# Designing a minibinder for an AdoMet activation domain-containing protein

The target is an AdoMet activation domain-containing protein from Coriobacteriales.

Target sequence: MSAACAAATGILAGAGSFSPDRSEVLRYLGHRGQELGPELEGRLSAVMARAAAEVRPRWVWRACPVTPGPEGFVVGGTGLVLPGRSMEVLLGDARAVALLAVTCGPGPDAVAARDASRDPVGALVYDACAIDLVEQGADACNDAVDAWAAARGLVPTRRYSPGYGDLPLSVQPALLDALDAGRRLGVTLTESLLMVPMKSVTAVVGIGPA

Starting binder sequence: SDESDEESFKFVLMRAYMILKLLEELGQDITPETLMEALKDFLKQNNYDISDEDLDEIVEEAMQ

The two are predicted to dock like this:
């Protein structure tokens, strides 16, 4: 297999350590500018520090060639088809698509289950931290995609997740299969297409000429 | 609904109870509207698809 194939990669992996962003955590908690009081401030700070210490986002990604087809954009070497107007706008003249999956793993789900009745506010704060941390993992994965594209003189789009616009959640099984995410990250789907672990993100990035 | 719809419902209901506790600690009025807004924000953040009808049932049950 040629290492010089500009339109494709194998599956590439990464991991990182991040600190929750206080303003994002508060946004996920539905904070609307009200004062928190010193006790809740202390709990917020303690839980953010704990999440930063415990949560380690991991990710996989790959670049695949992409071609238009009658049902949408066909992702080469996979069973994935990306339908809809959102993908027409995103992918346009794209020559490739990067597929991403990111997870915080099962730890935040376990914290939620353990603490829901004994410390529901602390559990909610931890959950908000984990949402922010999985998004920071997605940003780090996206940076790797951007660097890959830049090295080839190509331009990436923003990332776009199933479930937004008219890109249906029904593409998730093929997207996760294309990344071998069950084996590599422990990310699977329920019959309702919910990701397990819950703090997981999938996305696509179009990659094309300037 | 089937077994996975039941699990989704129970998951979101548990989240509703946790949010009620947070609203109490913030000193906010606890109403079906404030709980509904917080639940919708959570579902959007997690790309979680659940019907408005199920959300109404969850809010009703959580506030009993």

All structures and outcomes here are computed predictions, and none has been tested by experiment.

## Design 1: R15Y, K44R and N47G

In the starting binder, our first template, R15 on helix 1 lies against target L124 and forms a salt bridge with D127, close to the target's positively charged K199. Binder K44 and N47 only graze the target, around its Y164.

The three swaps are predicted to improve binding, and this design becomes the template. Y15 hydrogen-bonds to target D127, while R44 and G47 make no lasting contact. Binder F42 gains contact with target L124 and I131, although a salt bridge to target R32 disappears. Tyrosine may help by engaging the aspartate without bringing positive charge near the lysine, but its contribution is not isolated.

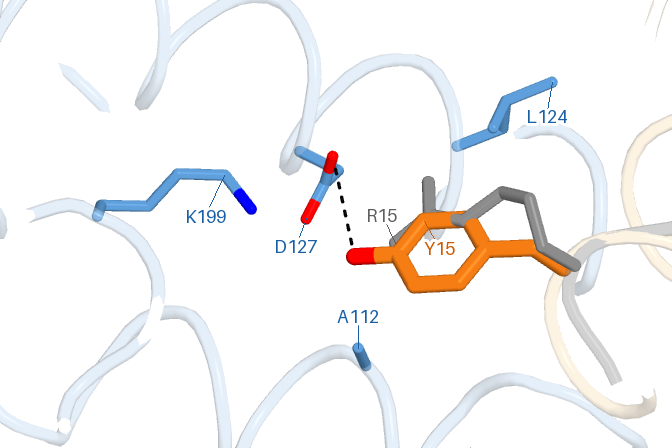
R15Y with target A112, L124, D127 and K199; the old side chain is gray, the new one orange and target residues blue. These views use one predicted model apiece and draw its polar contacts as dashes; only those that persist from model to model count as bonds in the text.

## Design 2: L26N

Binder L26, on helix 1, rests against target L40.

The calculation strongly disfavors asparagine here, so the template stays. The variant cannot be placed reliably on the target. A small polar amide is probably a poor substitute for leucine against a hydrophobic partner.

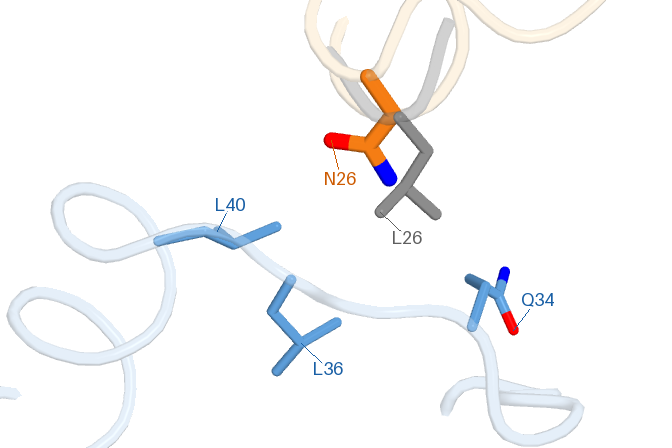
L26N laid onto the template's pose, with target Q34, L36 and L40.

## Design 3: Q45L

On binder helix 2, Q45 leans against the target's Y28.

This single swap is predicted to be advantageous and is carried forward. L45 keeps the same partner, so the likely gain is a better chemical match: a nonpolar side chain can cover an aromatic ring without burying an amide.

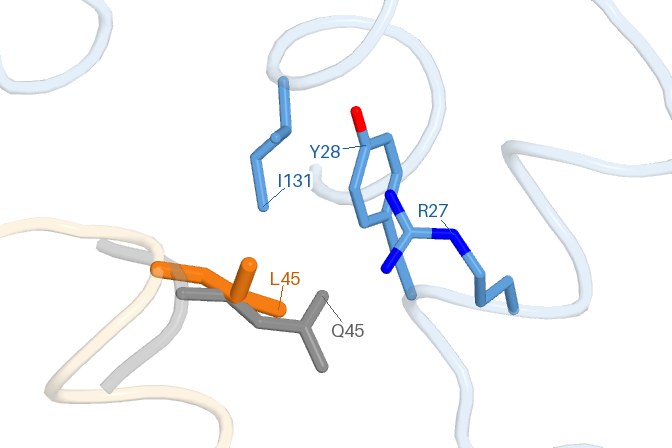
Q45L with target R27, Y28 and I131.

## Design 4: S8T and L26I

Both positions lie on binder helix 1. S8 has no regular partner, and L26 contacts target L40.

The modelled interface deteriorates sharply, and neither swap is kept. T8 reaches target L194, but I26 only brushes Q34 and L40. Isoleucine branches nearer the backbone than leucine, so shape may matter at position 26 as well as hydrophobicity. T8 could share the blame.

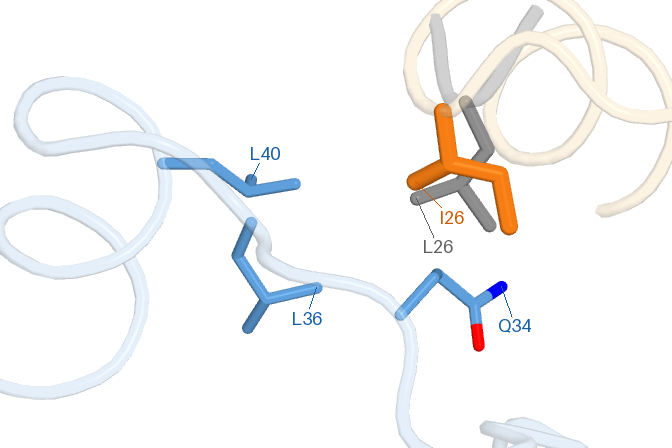
L26I with target Q34, L36 and L40.

## Design 5: F9Y and F11I

Of these two phenylalanines on binder helix 1, F9 makes no consistent target contact and F11 sits against target M198.

The pair is superior by the score and enters the template. Y9 remains out of contact, while I11 still meets the methionine. An aromatic ring thus appears unnecessary at position 11, though the contacts do not explain the gain.

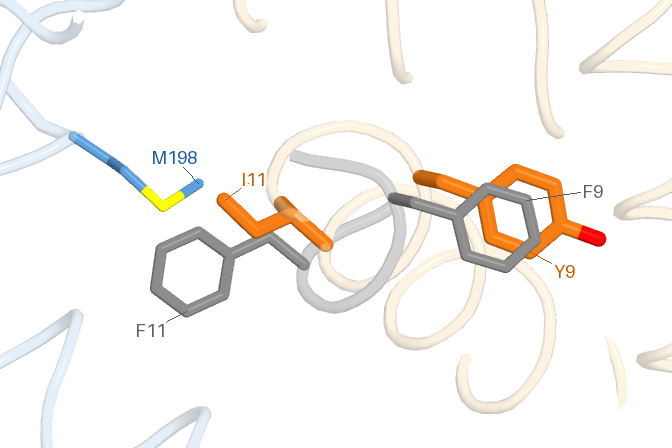
F11I and F9Y with target M198.

## Design 6: Y15E and L22Q

Binder Y15 now hydrogen-bonds to target D127 and K199 and touches M198. Further along helix 1, L22 nestles among target L29, V121 and L124.

These swaps are predicted to be severely damaging and are discarded. No dependable binding arrangement emerges. Glutamate could repel target D127, and glutamine puts a polar group in a hydrophobic patch; either might be enough.

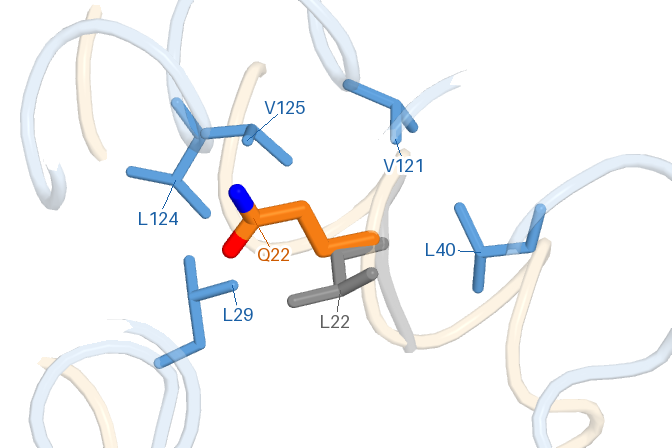
L22Q laid onto the template's pose, with target L29, L40, V121, L124 and V125.

## Design 7: K21R and F42H

Binder K21 lies against target P120, while F42, on helix 2, covers target L124 and D127.

The swaps are predicted to be tolerated, with no clear gain, so the template is unchanged. R21 keeps the proline contact, and H42 hydrogen-bonds to the aspartate. That polar interaction may compensate for the loss of nonpolar contact.

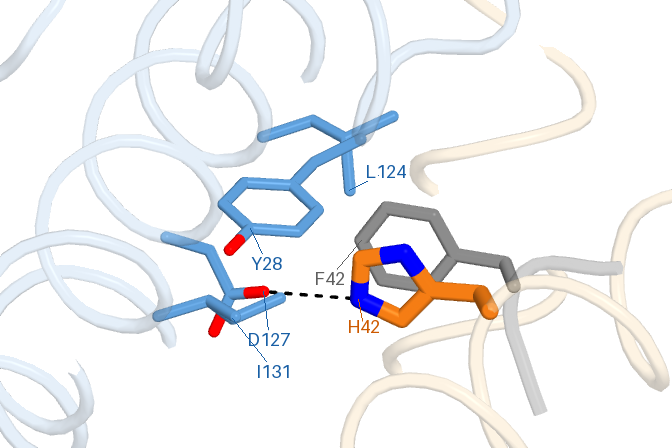
F42H with target Y28, L124, D127 and I131.

## Design 8: L22D and F42I

Both binder residues touch target L124. L22 also meets target L29 and V121, and F42 meets D127.

This design is far inferior by the score and is dropped. Its position on the target is uncertain. Burying a charged aspartate among hydrophobic residues is a likely cause, although the effect of I42 cannot be separated.

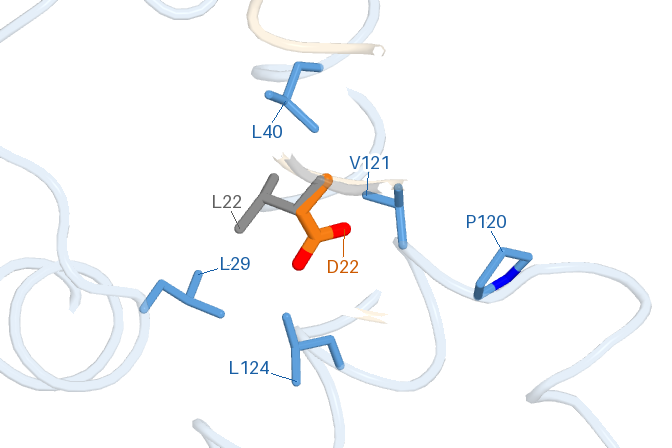
L22D laid onto the template's pose, with target L29, L40, P120, V121 and L124.

## Design 9: E6P and A38R

Neither E6, at the start of binder helix 1, nor A38, on helix 2, has a persistent target partner.

The calculation favors the pair, giving a new template. R38 reaches target G30 and hydrogen-bonds to the backbone of L29, despite approaching the like-charged R32. P6 makes no contact itself, but its binder neighbors D5 and E7 gain contacts along target T190 to S192. Arginine's reach and proline's stiffening of the backbone may both help.

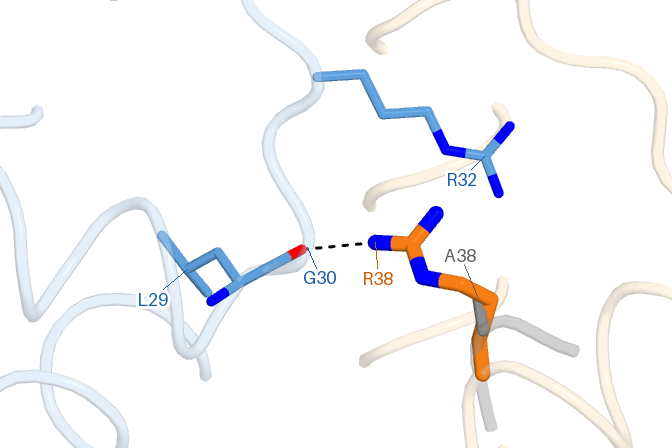
A38R with target L29, G30 and R32.

## Design 10: V12A and K21A

On binder helix 1, V12 skims target L194 and K21 contacts target P120.

With the two alanines the modelled interface improves, and both are retained. A12 is out of contact, but A21 still meets the proline. Binder L26 engages target L40 and F42 gains Y28 and A128, while the recent D5 and E7 contacts fade. Alanine favors helix formation, and smaller side chains may let the binder settle differently.

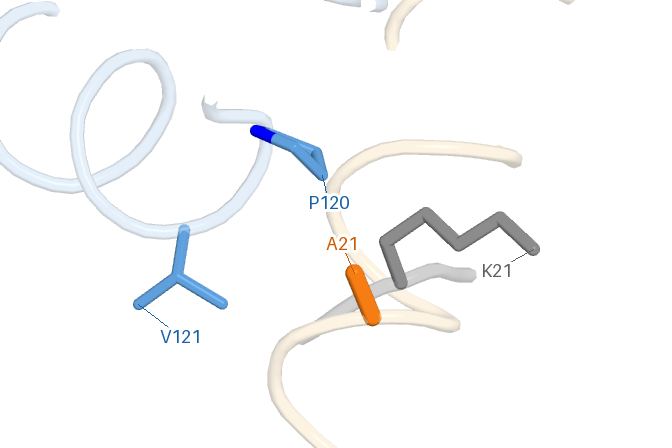
K21A with target P120 and V121.

## Design 11: I19M, E25P and E37D

Binder I19 touches target L124, and E25 forms a salt bridge with target R43 while lying near E39. Binder E37 has no stable partner.

The combination is predicted to impair binding, so the template stands. M19 keeps its contact and D37 adds none. P25 loses the salt bridge, and binder L26 gives up target L40 for a backbone hydrogen bond to Q34. Proline may distort this end of helix 1, though the other swaps could contribute.

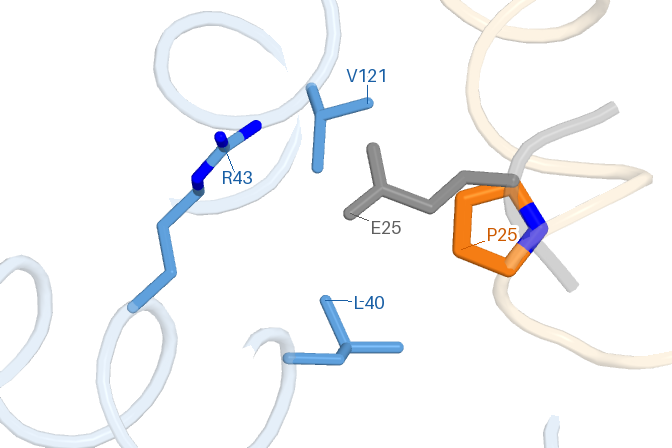
E25P with target L40, R43 and V121.

## Design 12: I11G and Q28M

Binder I11 rests on target M198, and the binder's loop residue Q28 lightly touches target Q34.

The calculation disfavors these swaps, and they are set aside. M28 remains marginal, while G11 loses target M198, as do binder Y15 and N46. Glycine offers no side chain and tends to loosen helices, making it the more plausible cause.

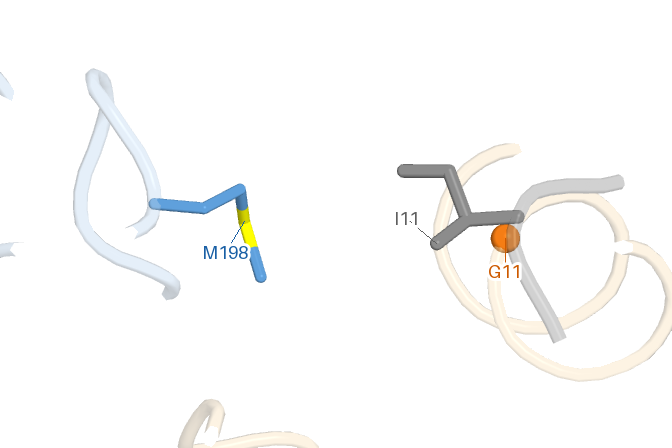
I11G with target M198.

## Design 13: I11V and M18Y

Binder I11 contacts target M198, while M18, midway along helix 1, fits among target A116, P120, A123 and L124.

The pair is predicted to impair binding greatly and is not adopted. Y18 keeps those partners and adds a hydrogen bond to the backbone of target A112. However, V11 loses its contact, and binder M14, I19 and F42 each lose a partner. The rigid ring may prop the surfaces apart, or valine may be too short. An added hydrogen bond does not guarantee a better fit.

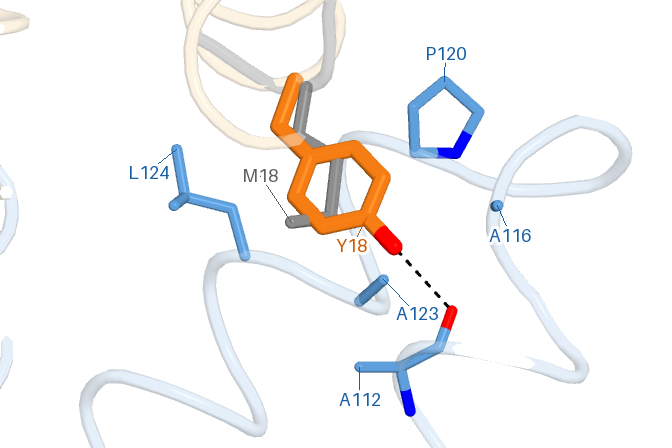
M18Y with target A112, A116, P120, A123 and L124.

## Design 14: D5S and T31D

Both are binder loop positions. D5 hydrogen-bonds to target S192 in the current model, and T31 has no regular contact.

The design is about equal by the score, leaving the template in place. S5 only grazes the target serine, and D31 finds no partner. The peripheral hydrogen bond probably contributes little.

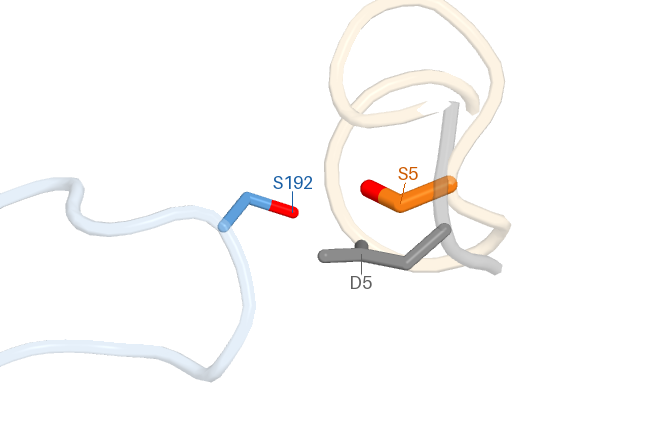
D5S with target S192.

## Design 15: M36K and Y48M

M36, on binder helix 2, makes no sustained target contact. Y48, in the following loop, lies against target L194 and M198.

The swaps are predicted to be advantageous and join the template. M48 keeps both partners, K36 stays out of contact, and binder Y15 loses target M198. Flexible methionine may suit this nonpolar patch, but the contacts alone do not account for the gain.

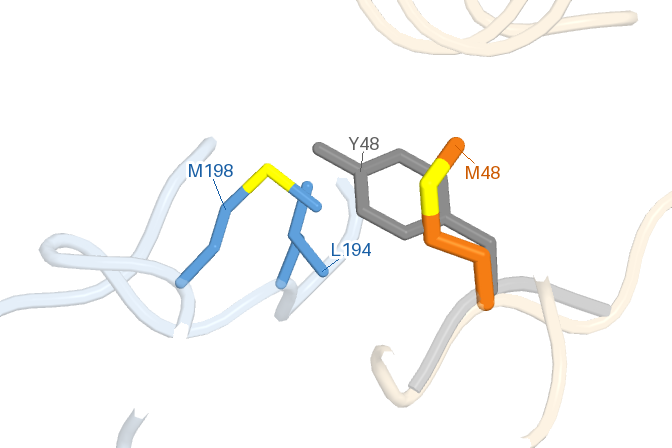
Y48M with target L194 and M198.

## Design 16: L22Y and E25Q

Binder L22 occupies the patch formed by target L29, V121 and L124, and E25 pairs with target R43.

The calculation rates this design level with the template, which is kept. Y22 retains leucine's partners, adds target L40 and V125, and hydrogen-bonds to H31. Q25 loses the salt bridge. The patch appears to accept a large ring, whose extra contacts may offset that loss.

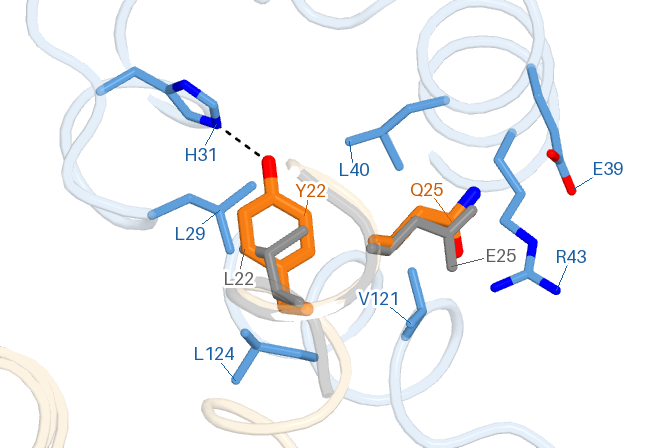
L22Y and E25Q with target L29, H31, E39, L40, R43, V121 and L124.

## Design 17: A21V and L22E

Binder A21 touches target P120, and its neighbor L22 contacts target L29, V121 and L124.

These swaps are predicted to be highly damaging and are rejected. The model finds no convincing placement. Valine may contribute, but glutamine, aspartate and glutamate at position 22 all accompany this result, which points to the cost of burying a strongly polar side chain there.

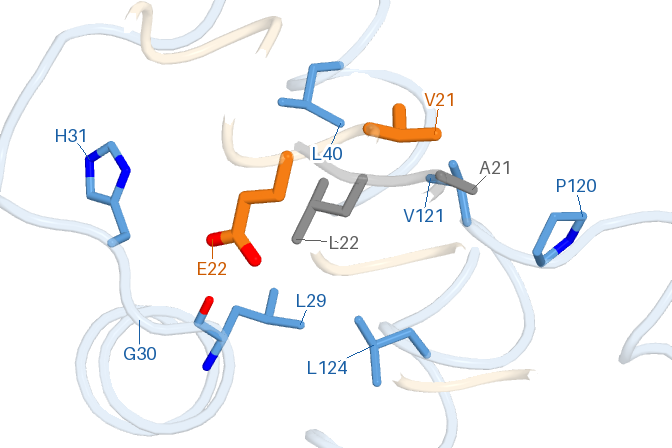
L22E and A21V with target L29, G30, H31, L40, P120, V121 and L124.

## The resulting binder

Design 15 is the best overall. It is far superior to the start by the score, and its interface is modelled with confidence. It carries E6P, F9Y, F11I, V12A, R15Y, K21A, M36K, A38R, K44R, Q45L, N47G and Y48M.

Final sequence: SDESDPESYKIALMYAYMILALLEELGQDITPETLKERLKDFLRLNGMDISDEDLDEIVEEAMQ

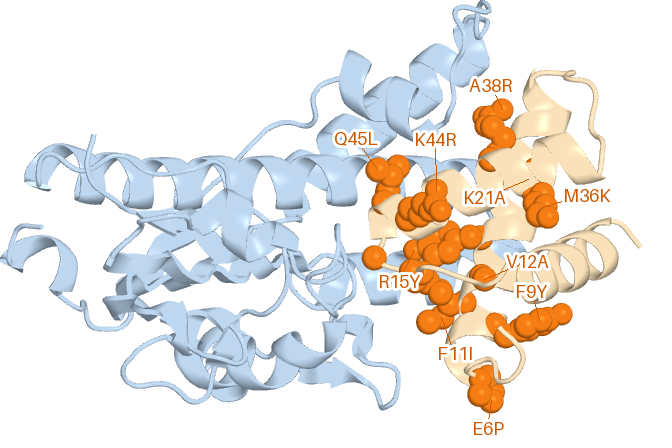
The final complex, with the target pale blue, the binder pale orange and side chains that differ from the start as orange spheres.

## What this target wants from a binder

The predictions favor a largely hydrophobic face on binder helix 1. Leucine, or possibly tyrosine, suits position 22 against target L29, V121 and L124. Leucine at 26 meets target L40, methionine at 18 fits between target A116 and L124, and isoleucine at 11 reaches target M198. Alanine suffices at 21.

From helix 2 and the following loop, the favored design places F42 and L45 against target Y28 and I131, and M48 against target L194 and M198. Its uncharged polar residues Y15 and N46 hydrogen-bond to target D127 and K199, while R38 reaches target G30. Among the retained swaps, only Q45L has a predicted benefit shown in isolation.

The calculations argue most clearly against asparagine at binder position 26 and amide or acidic side chains at 22. With less certainty, because other swaps came with them, they also disfavor isoleucine at 26, glycine or valine at 11, glutamate at 15, tyrosine at 18 and proline at 25.